The target is an AraC family transcriptional regulator from Bacillota, possibly a single domain of the protein. The binding site spans an exposed strand and its neighbouring loops, a hydrophobic helix face, and part of a sheet. The binder is a 64-residue minibinder whose N-terminal loop pairs with that strand while its two helices lie against the surrounding surface.

Target sequence: MSKLEIKEHKKLVLKNVLVKTLDNIPIEKIDQEITKFMNELKMLKVQTFGPLVARTSGSVFHDDGTVTIDYQIMMQAHDYMQYKNVYAVKERVEYSHSVYLRYEGKPEDIHFAYSKLDLYFYEEELISDGSMLNVFLEEKEDKVTIDFFKPVVQL

Starting binder: DAIRFKTGFGGLVQELERLAKRNPDDEKVQEALKKARPFHFKVMRLSLRLSSENGGASSKDAVE

Backbone model:
Amino acid sequence: MSKLEIKEHKKLVLKNVLVKTLDNIPIEKIDQEITKFMNELKMLKVQTFGPLVARTSGSVFHDDGTVTIDYQIMMQAHDYMQYKNVYAVKERVEYSHSVYLRYEGKPEDIHFAYSKLDLYFYEEELISDGSMLNVFLEEKEDKVTIDFFKPVVQL
Amino acid sequence: DAIRFKTGFGGLVQELERLAKRNPDDEKVQEALKKARPFHFKVMRLSLRLSSENGGASSKDAVE
């Protein structure tokens, strides 16, 4: 088993990025929006490269019992400027000051990555802005690989 | 009154767990937690599958 090993001062850089922003989205609808975005890229024959990346934050529990979050879906593409009328486009997206963790293991155990990161922020007295970046690297049989980047608030 | 946790999806599940413990008789809190946990798992698995099916996925260009 791979050790859950925290690294500080890591940077996440994405280039030539197509961004889909979902503000205040009900958590029940995120999966269909991800599927829609990825299917659209396939149908348009976008020249994507690299992994799917998500940024999540802004969670709210509402009076009526619904739950919403802020969610961004990002893909890198060589021909990204061609789609500037369909998606938001960014030449560069950077998250420079993050605590990093690579999770490799059973999908059922992904929660250990979150617990490890939370404990690290607590023990090192680091301040989070509440956001998390997930880099979805690989799924084979019953083993998944995800990179986690949790930004540290700079004083 | 809305409760703003401000966290992402994984943190949301943790915050709802804490709220449910403090409010065991609050049906809205209990129902929200019952939904959030499986939806989070579904989103994580779906994202992995879709990323992998896109082919050639590599973290080399994303991490510096």
């Amino acid at each position: 088993m791979s050790k859950l090993e925290i690294k500080e001062h890591k940077k996440l850089v994405l280039k030539n990025v197509l961004v889909k922003t979902l503000d205040n989205i009900p958590i029940e609808k995120i999966d269909q929006e991800i599927t829609k975005f990825m299917n659209e890229l396939k149908m348009l024959k976008v020249q994507t490269f690299g992994p799917l990346v998500a940024r999540t934050s802004g969670s709210v529990f509402h009076d009526d019992g619904t739950v919403t979050i802020d969610y961004q879906i990002m893909m890198q593409a060589h021909d990204y400027m061609q789609y500037k009328n369909v998606y938001a486009v960014k030449e560069r997206v950077e998250y420079s000051h993050s605590v990093y963790l690579r999770y490799e293991g059973k999908p059922e155990d992904i929660h250990f990555a979150y617990s490890k990161l939370d404990l690290y922020f607590y023990e090192e007295e680091l301040i989070s802005d509440g956001s998390m970046l997930n880099v979805f690297l690989e799924e084979k049989e019953d083993k998944v690989t995800i990179d986690f980047f949790k930004p540290v608030v700079q004083l | 009154d809305a409760i703003r946790f401000k966290t992402g999806f994984g943190g949301l599940v943790q915050e709802l767990e804490r709220l449910a413990k403090r409010n065991p008789d609050d049906e809205k809190v209990q129902e929200a937690l019952k939904k959030a946990r499986p939806f989070h798992f579904k989103v994580m698995r779906l994202s992995l599958r879709l990323s992998s099916e896109n082919g050639g996925a590599s973290s080399k260009d994303a991490v510096e």

All structures and binding outcomes here come from computation, and none has been measured. Each round mutates the current lead, initially the starting binder. Mutations always refer to the binder.

Round 1 tests p.Lys42Ala+p.Arg45Lys+p.Leu50Arg, whose predicted binding falls far below the current lead's. These second-helix mutations remove salt bridges from position 42 to target Asp31 and from position 45 to target Glu139. Arg50 still touches target Met38 but loses target Ile34, a hydrophobic partner probably ill suited to a charge. The binder's Thr7 also loses hydrogen bonds to the target.

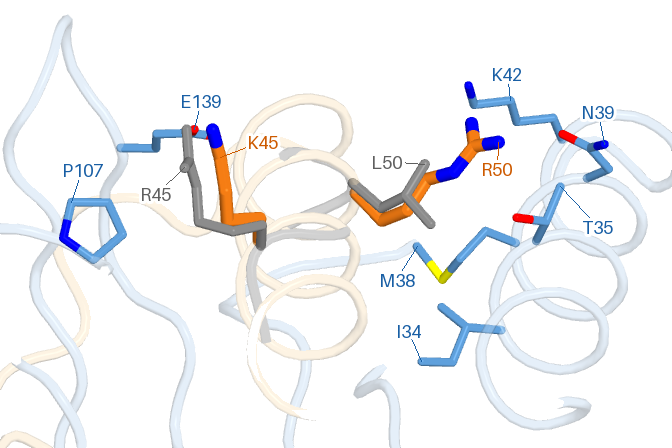
Mutations p.Leu50Arg and p.Arg45Lys near target Ile34, Met38, Pro107 and Glu139, with old side chains gray, new ones orange and target residues blue. These views use one predicted model apiece and draw its polar contacts as dashes; the text follows the consensus of the predictions, so the two can differ.

With p.Asp1Ile+p.Lys6Ile in round 2, the binder is predicted to bind much more loosely. Position 1 loses its hydrogen bond to target Asp63. Ile6 rests against target Val60 but lacks the backbone bonds Lys6 makes with target Gly58 and Ser59. The new hydrophobic contact seems a poor exchange for strand pairing.

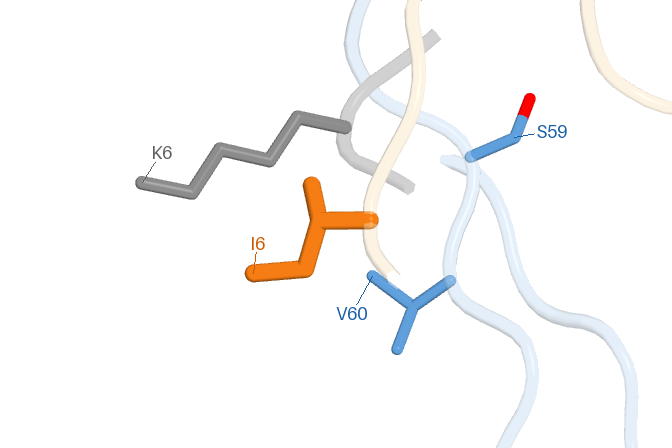
Mutation p.Lys6Ile beside target Ser59 and Val60, with the old binder overlaid on the new pose.

In round 3, p.Phe9Val+p.Leu19Ile+p.Val29Lys makes the modelled interaction much weaker. At the start of the first helix, Phe9 reaches target Ile27, Ile30 and Ile69, whereas the smaller valine reaches only Ile69. Ile19 loses target Phe61, and Lys29 puts a charge beside that ring. Poorer hydrophobic packing is a likely cause.

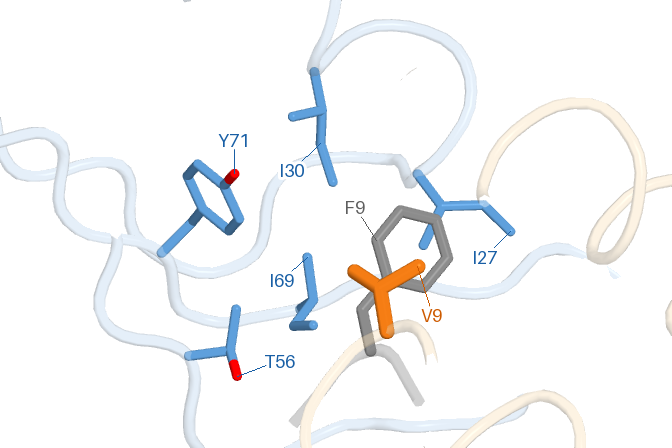
Mutation p.Phe9Val among target Ile27, Ile30 and Ile69.

In round 4's p.Thr7Leu+p.Phe39Asn+p.Leu48Arg variant, the predicted hold is far weaker. The model cannot place this binder reliably, so its contacts are unknown. In the current lead, Thr7 bonds to the target strand, Phe39 lies against target Ile27 and Glu28, and Leu48 sits on target Phe136, Val144 and Ile146. Polar replacements plausibly suit the last two sites badly.

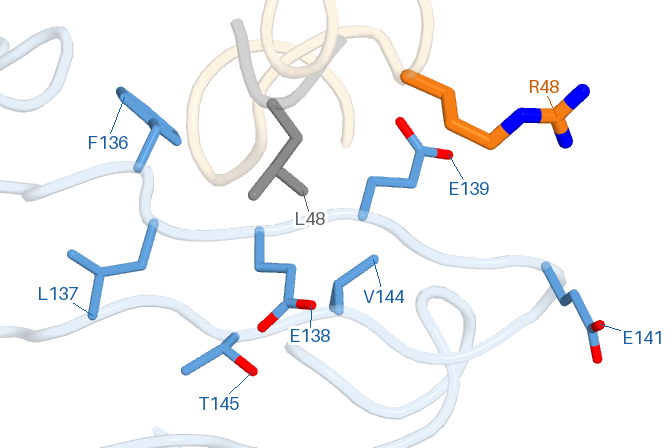
Mutation p.Leu48Arg near target Phe136 and Val144, with the variant overlaid on the earlier design's pose.

The computed consequence of p.Leu16Ile+p.Leu19Phe in round 5 is greatly weakened binding. Both first-helix leucines originally contact target Phe61. Phe19 keeps that contact, but Ile16 only grazes target Val67, and binder Thr7 loses bonds to target Ser59. Shape appears to matter here as well as hydrophobicity.

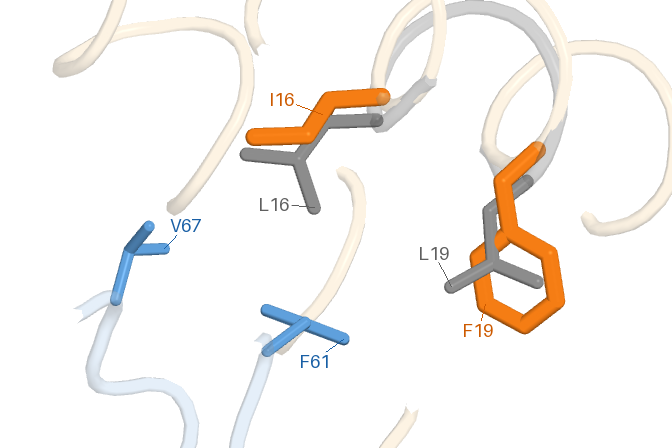
Mutations p.Leu16Ile and p.Leu19Phe beside target Phe61 and Val67.

Round 6's p.Asp1Asn+p.Ser52Glu form is expected to grip less tightly. Asn1 keeps the bond to target Asp63 without the like-charge repulsion. Glu52, in the second helix, keeps serine's bond to the backbone of target Glu139 and adds contact with target Glu138. A new acid beside two glutamates may be unfavorable, and binder Thr7 again loses hydrogen bonds.

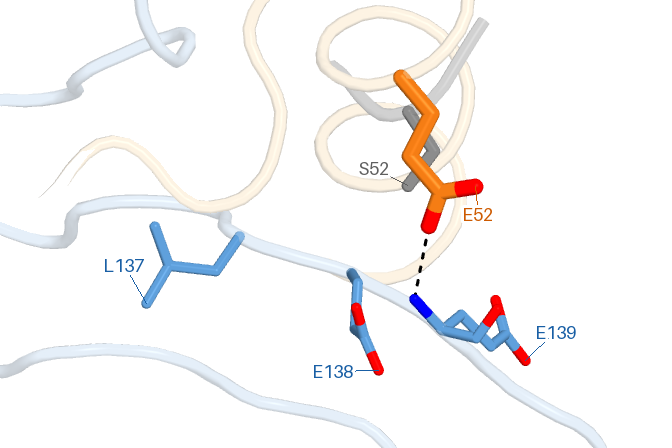
Mutation p.Ser52Glu near target Glu138 and Glu139.

In round 7, p.Lys6Asn+p.Phe41Leu outperforms the current lead in predicted binding. Asn6 keeps the backbone bond to target Ser59 but not Gly58, and Leu41 contacts target Pro107 as phenylalanine does. These contacts do not explain the gain, though binder Gln14 newly bonds to target Ser115 and binder Leu46 reaches target Ile34. This variant becomes the current lead.

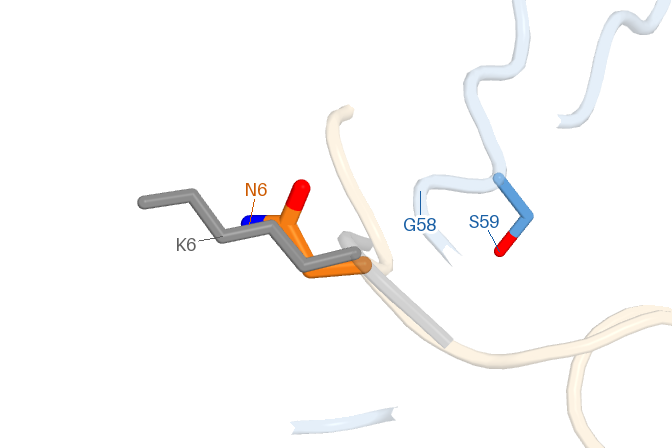
Mutation p.Lys6Asn beside target Gly58 and Ser59.

With p.Gly56Lys+p.Glu64Tyr in round 8, the binder is predicted to bind about as before. Both positions lie in the C-terminal tail and initially just brush the target. Lys56 finds no lasting partner. Tyr64 lies against target Leu12 and Phe149 and hydrogen-bonds to target Asp147, but binder Val63 loses Phe149, perhaps offsetting the gain. The current lead stays.

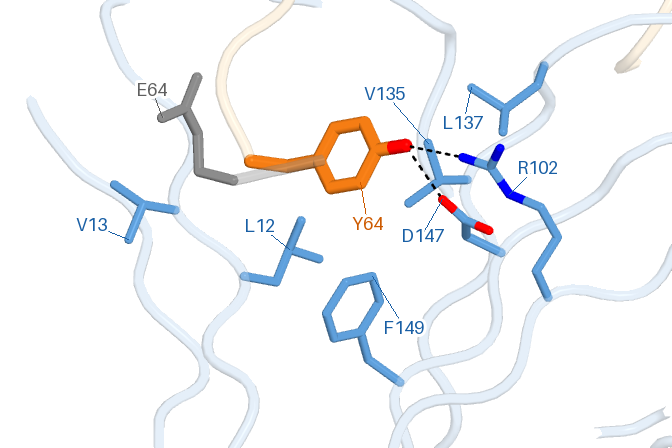
Mutation p.Glu64Tyr near target Leu12, Asp147 and Phe149.

In round 9, p.Gln14Asp+p.Ser59Arg leaves the modelled interaction about equally strong. Position 14, in the first helix, gives up target Tyr114 and Ser115 and brings an acid near target Asp118. In the tail, Arg59 makes fuller contact with target Leu137 but approaches target Arg102. Both like-charge pairings seem tolerated, and neither mutation is kept.

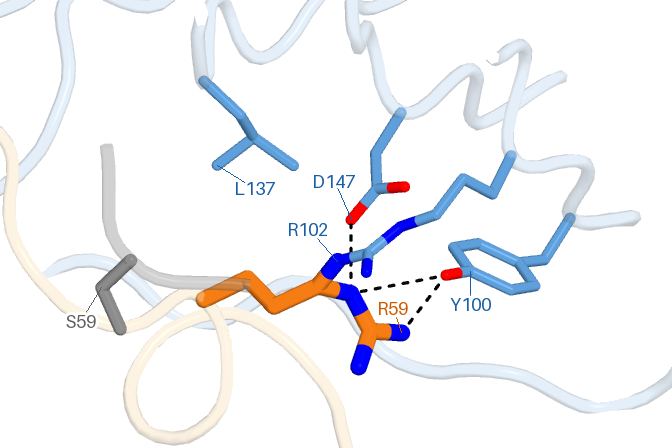
Mutation p.Ser59Arg near target Arg102 and Leu137, with the old binder overlaid on the new pose.

In round 10's p.Val29Ala+p.Leu41Lys variant, the predicted hold is essentially unchanged. Alanine still reaches target Phe61, while Lys41 largely withdraws from target Pro107. Neither second-helix position appears to need a large hydrophobic side chain. The current lead stays.

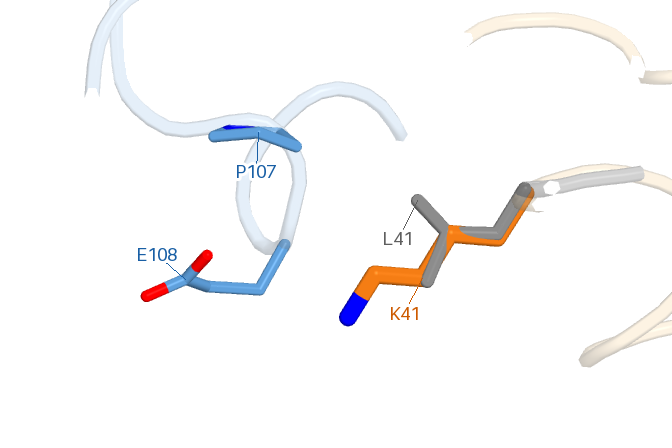
Mutation p.Leu41Lys near target Pro107 and Glu108.

The computed consequence of p.Asp1Asn+p.Gly8Asp+p.Arg18Lys in round 11 is strengthened binding. Asp8, just before the first helix, keeps glycine's backbone bond to target Gly130, adds contact with target Thr56 and Met132, and forms a salt bridge with target Lys150. Asn1 removes the repulsion with target Asp63, and Lys18 gives up a faint contact with target Asp118. Asp8 is a plausible contributor, but it is not tested alone. All three mutations enter the current lead.

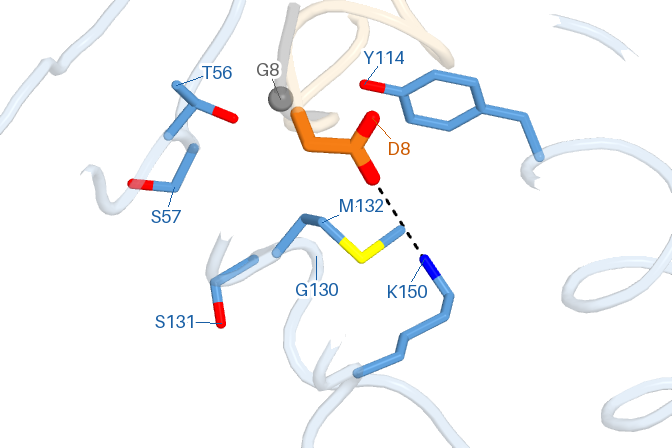
Mutation p.Gly8Asp among target Thr56, Gly130, Met132 and Lys150.

Round 12's p.Ile3Asn+p.Thr7Tyr form is expected to grip less tightly. Both loop positions keep their backbone bonds. However, Asn3 loses isoleucine's packing against target Phe61, and Tyr7 loses threonine's side-chain bond to target Ser59. The missing hydrophobic cover or tyrosine's bulk could be responsible.

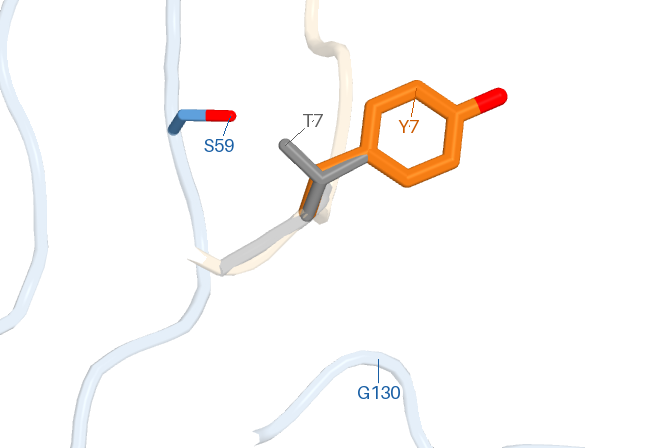
Mutation p.Thr7Tyr near target Ser59 and Gly130.

In round 13, p.Thr7Val+p.Leu50Met roughly parallels the current lead in predicted binding and is not adopted. Valine has threonine's shape without the hydroxyl and keeps the backbone pairing, suggesting that the side-chain bond to target Ser59 is dispensable. Met50 stays on target Met38 and trades target Ile34 for Thr35, remaining a nonpolar partner for that helix.

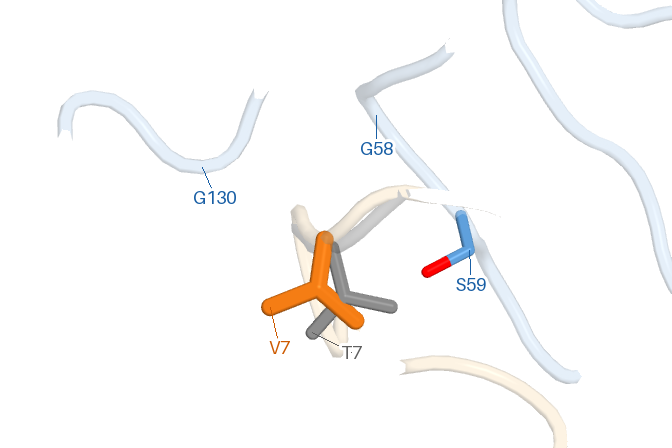
Mutation p.Thr7Val beside target Gly58, Ser59 and Gly130.

With p.Lys35Leu+p.Ala62Val in round 14, the binder is predicted to bind much as before. Leu35, in the second helix, reaches target Ile27 and Glu28, where lysine has no stable contact. In the tail, Val62 keeps the backbone bond to target Val13 and adds target Leu12, Pro51 and Val135. Losses elsewhere, including binder Met44 against target Phe136, may cancel these gains. The current lead stays.

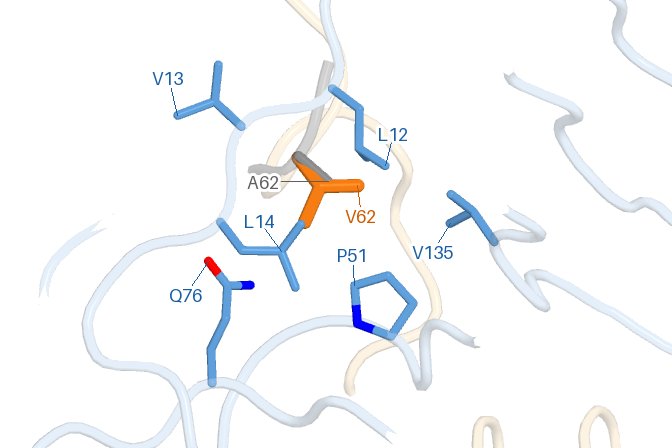
Mutation p.Ala62Val among target Leu12, Val13, Pro51 and Val135.

In round 15, p.Leu48Ala+p.Glu64Tyr makes the modelled interaction neither clearly stronger nor weaker. Ala48 keeps target Val144 and touches target Glu139, but loses target Phe136, Glu138 and Ile146. Tyr64 exchanges a salt bridge and backbone bond with target Lys11 for the contacts seen in round 8. Either Leu48's bulk is dispensable or the tyrosine compensates. Neither mutation is kept.

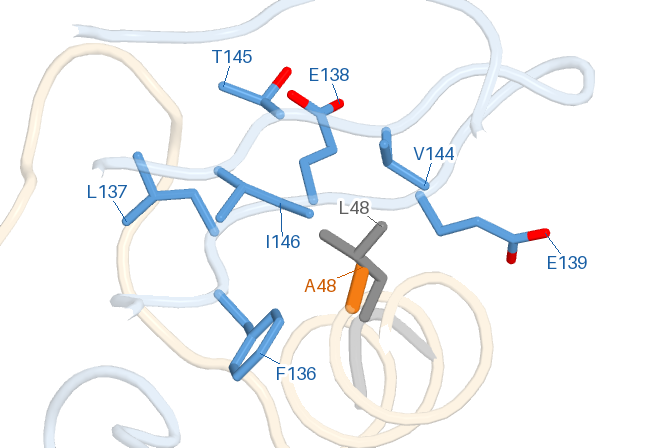
Mutation p.Leu48Ala near target Phe136, Val144 and Ile146.

In round 16's p.Ile3Glu+p.Leu12Pro+p.Val63Ile variant, the predicted hold is far weaker. Glu3 loses side-chain packing on target Phe61. Pro12 keeps target Val67 and trades target Ser59 for Ile69, but proline lacks an amide hydrogen and may distort the first helix. Binder Asn6 and Thr7 lose backbone pairing, while Ile63 in the tail adds target Tyr100.

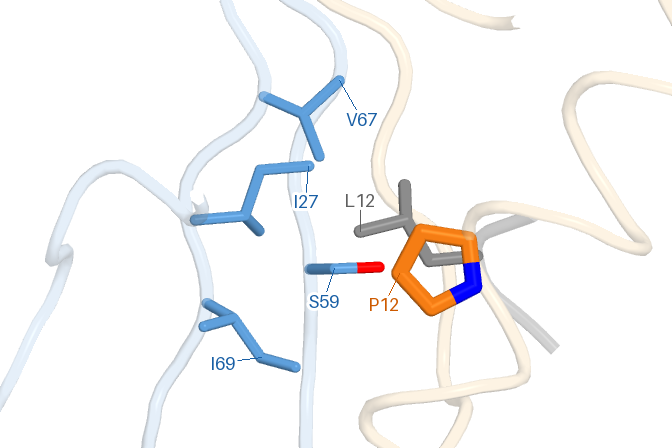
Mutation p.Leu12Pro near target Ser59, Val67 and Ile69.

The computed consequence of p.Asp8Glu+p.Phe39Met in round 17 is roughly preserved binding. The longer Glu8 loses the salt bridge to target Lys150 but adds target Tyr114 and Ser131, so that bridge appears replaceable. Met39 covers target Ile27 and Glu28 as phenylalanine does, suggesting that an aromatic ring is unnecessary. The current lead stays.

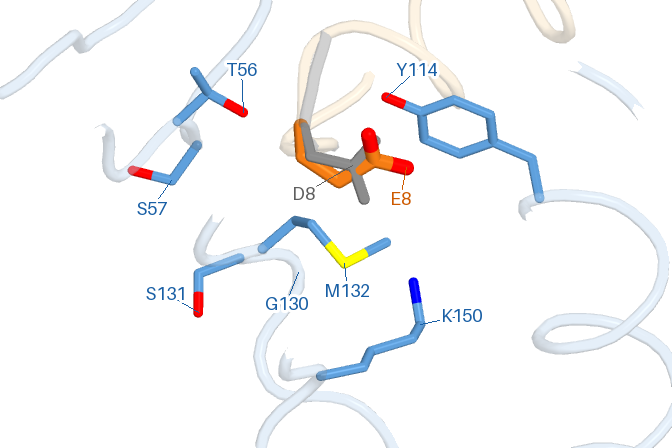
Mutation p.Asp8Glu among target Tyr114, Ser131, Met132 and Lys150.

Round 18's p.Asp8Arg+p.Lys28Leu+p.Ala62Trp form is expected to grip much less tightly. Arg8 forms a salt bridge with target Asp118, but sits near the positive target Lys150 and loses the backbone bond to target Gly130. Leu28 cannot make lysine's hydrogen bond to the backbone of target Asp63. Trp62 adds broad contact, including target Leu137 and Phe149, which apparently cannot offset these losses and the weakened pairing at binder Asn6 and Thr7.

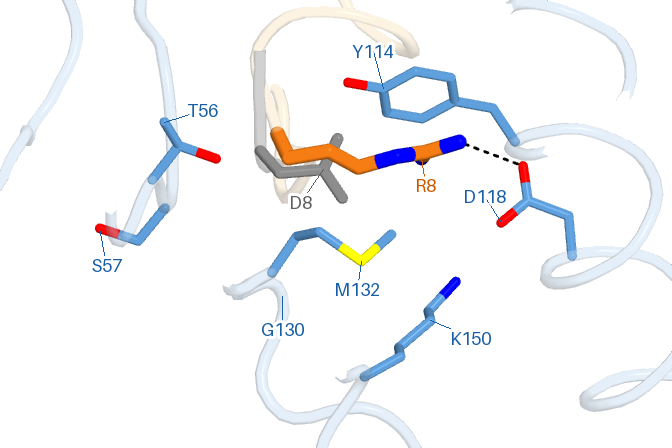
Mutation p.Asp8Arg near target Asp118, Gly130 and Lys150.

The best design overall comes from round 11 and carries p.Asp1Asn+p.Lys6Asn+p.Gly8Asp+p.Arg18Lys+p.Phe41Leu. It is predicted to bind better than the starting binder, with a confidently modelled interface.

Final binder: NAIRFNTDFGGLVQELEKLAKRNPDDEKVQEALKKARPFHLKVMRLSLRLSSENGGASSKDAVE

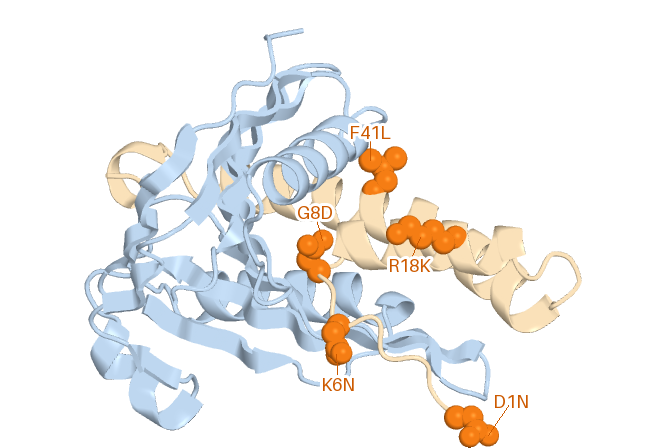
The final complex, with the target pale blue, the binder pale orange and side chains that differ from the start as orange spheres.

The predictions favor a binder whose residues 3 to 7 pair with target Gly58 to Phe61. Every large predicted drop with a reliable pose loses some of this pairing. Because mutations come in groups, individual preferences are inferences: a hydrophobic residue at position 3, threonine or valine at 7, and an acid at 8, near target Lys150. The models also favor keeping Phe9 against the target's isoleucines, Leu12 in the first helix, and Leu16 and Leu19 against target Phe61. Along the second helix, they favor nonpolar residues at 39, 48 and 50, and keeping the salt bridges from Lys42 and Arg45 to target Asp31 and Glu139.

Changes that accompany weaker predicted binding include charges at hydrophobic contacts, proline in the first helix, bulk at position 7, arginine at 8 and glutamate at 52. Position 41 appears permissive, and extra packing in the tail brings no clear predicted gain.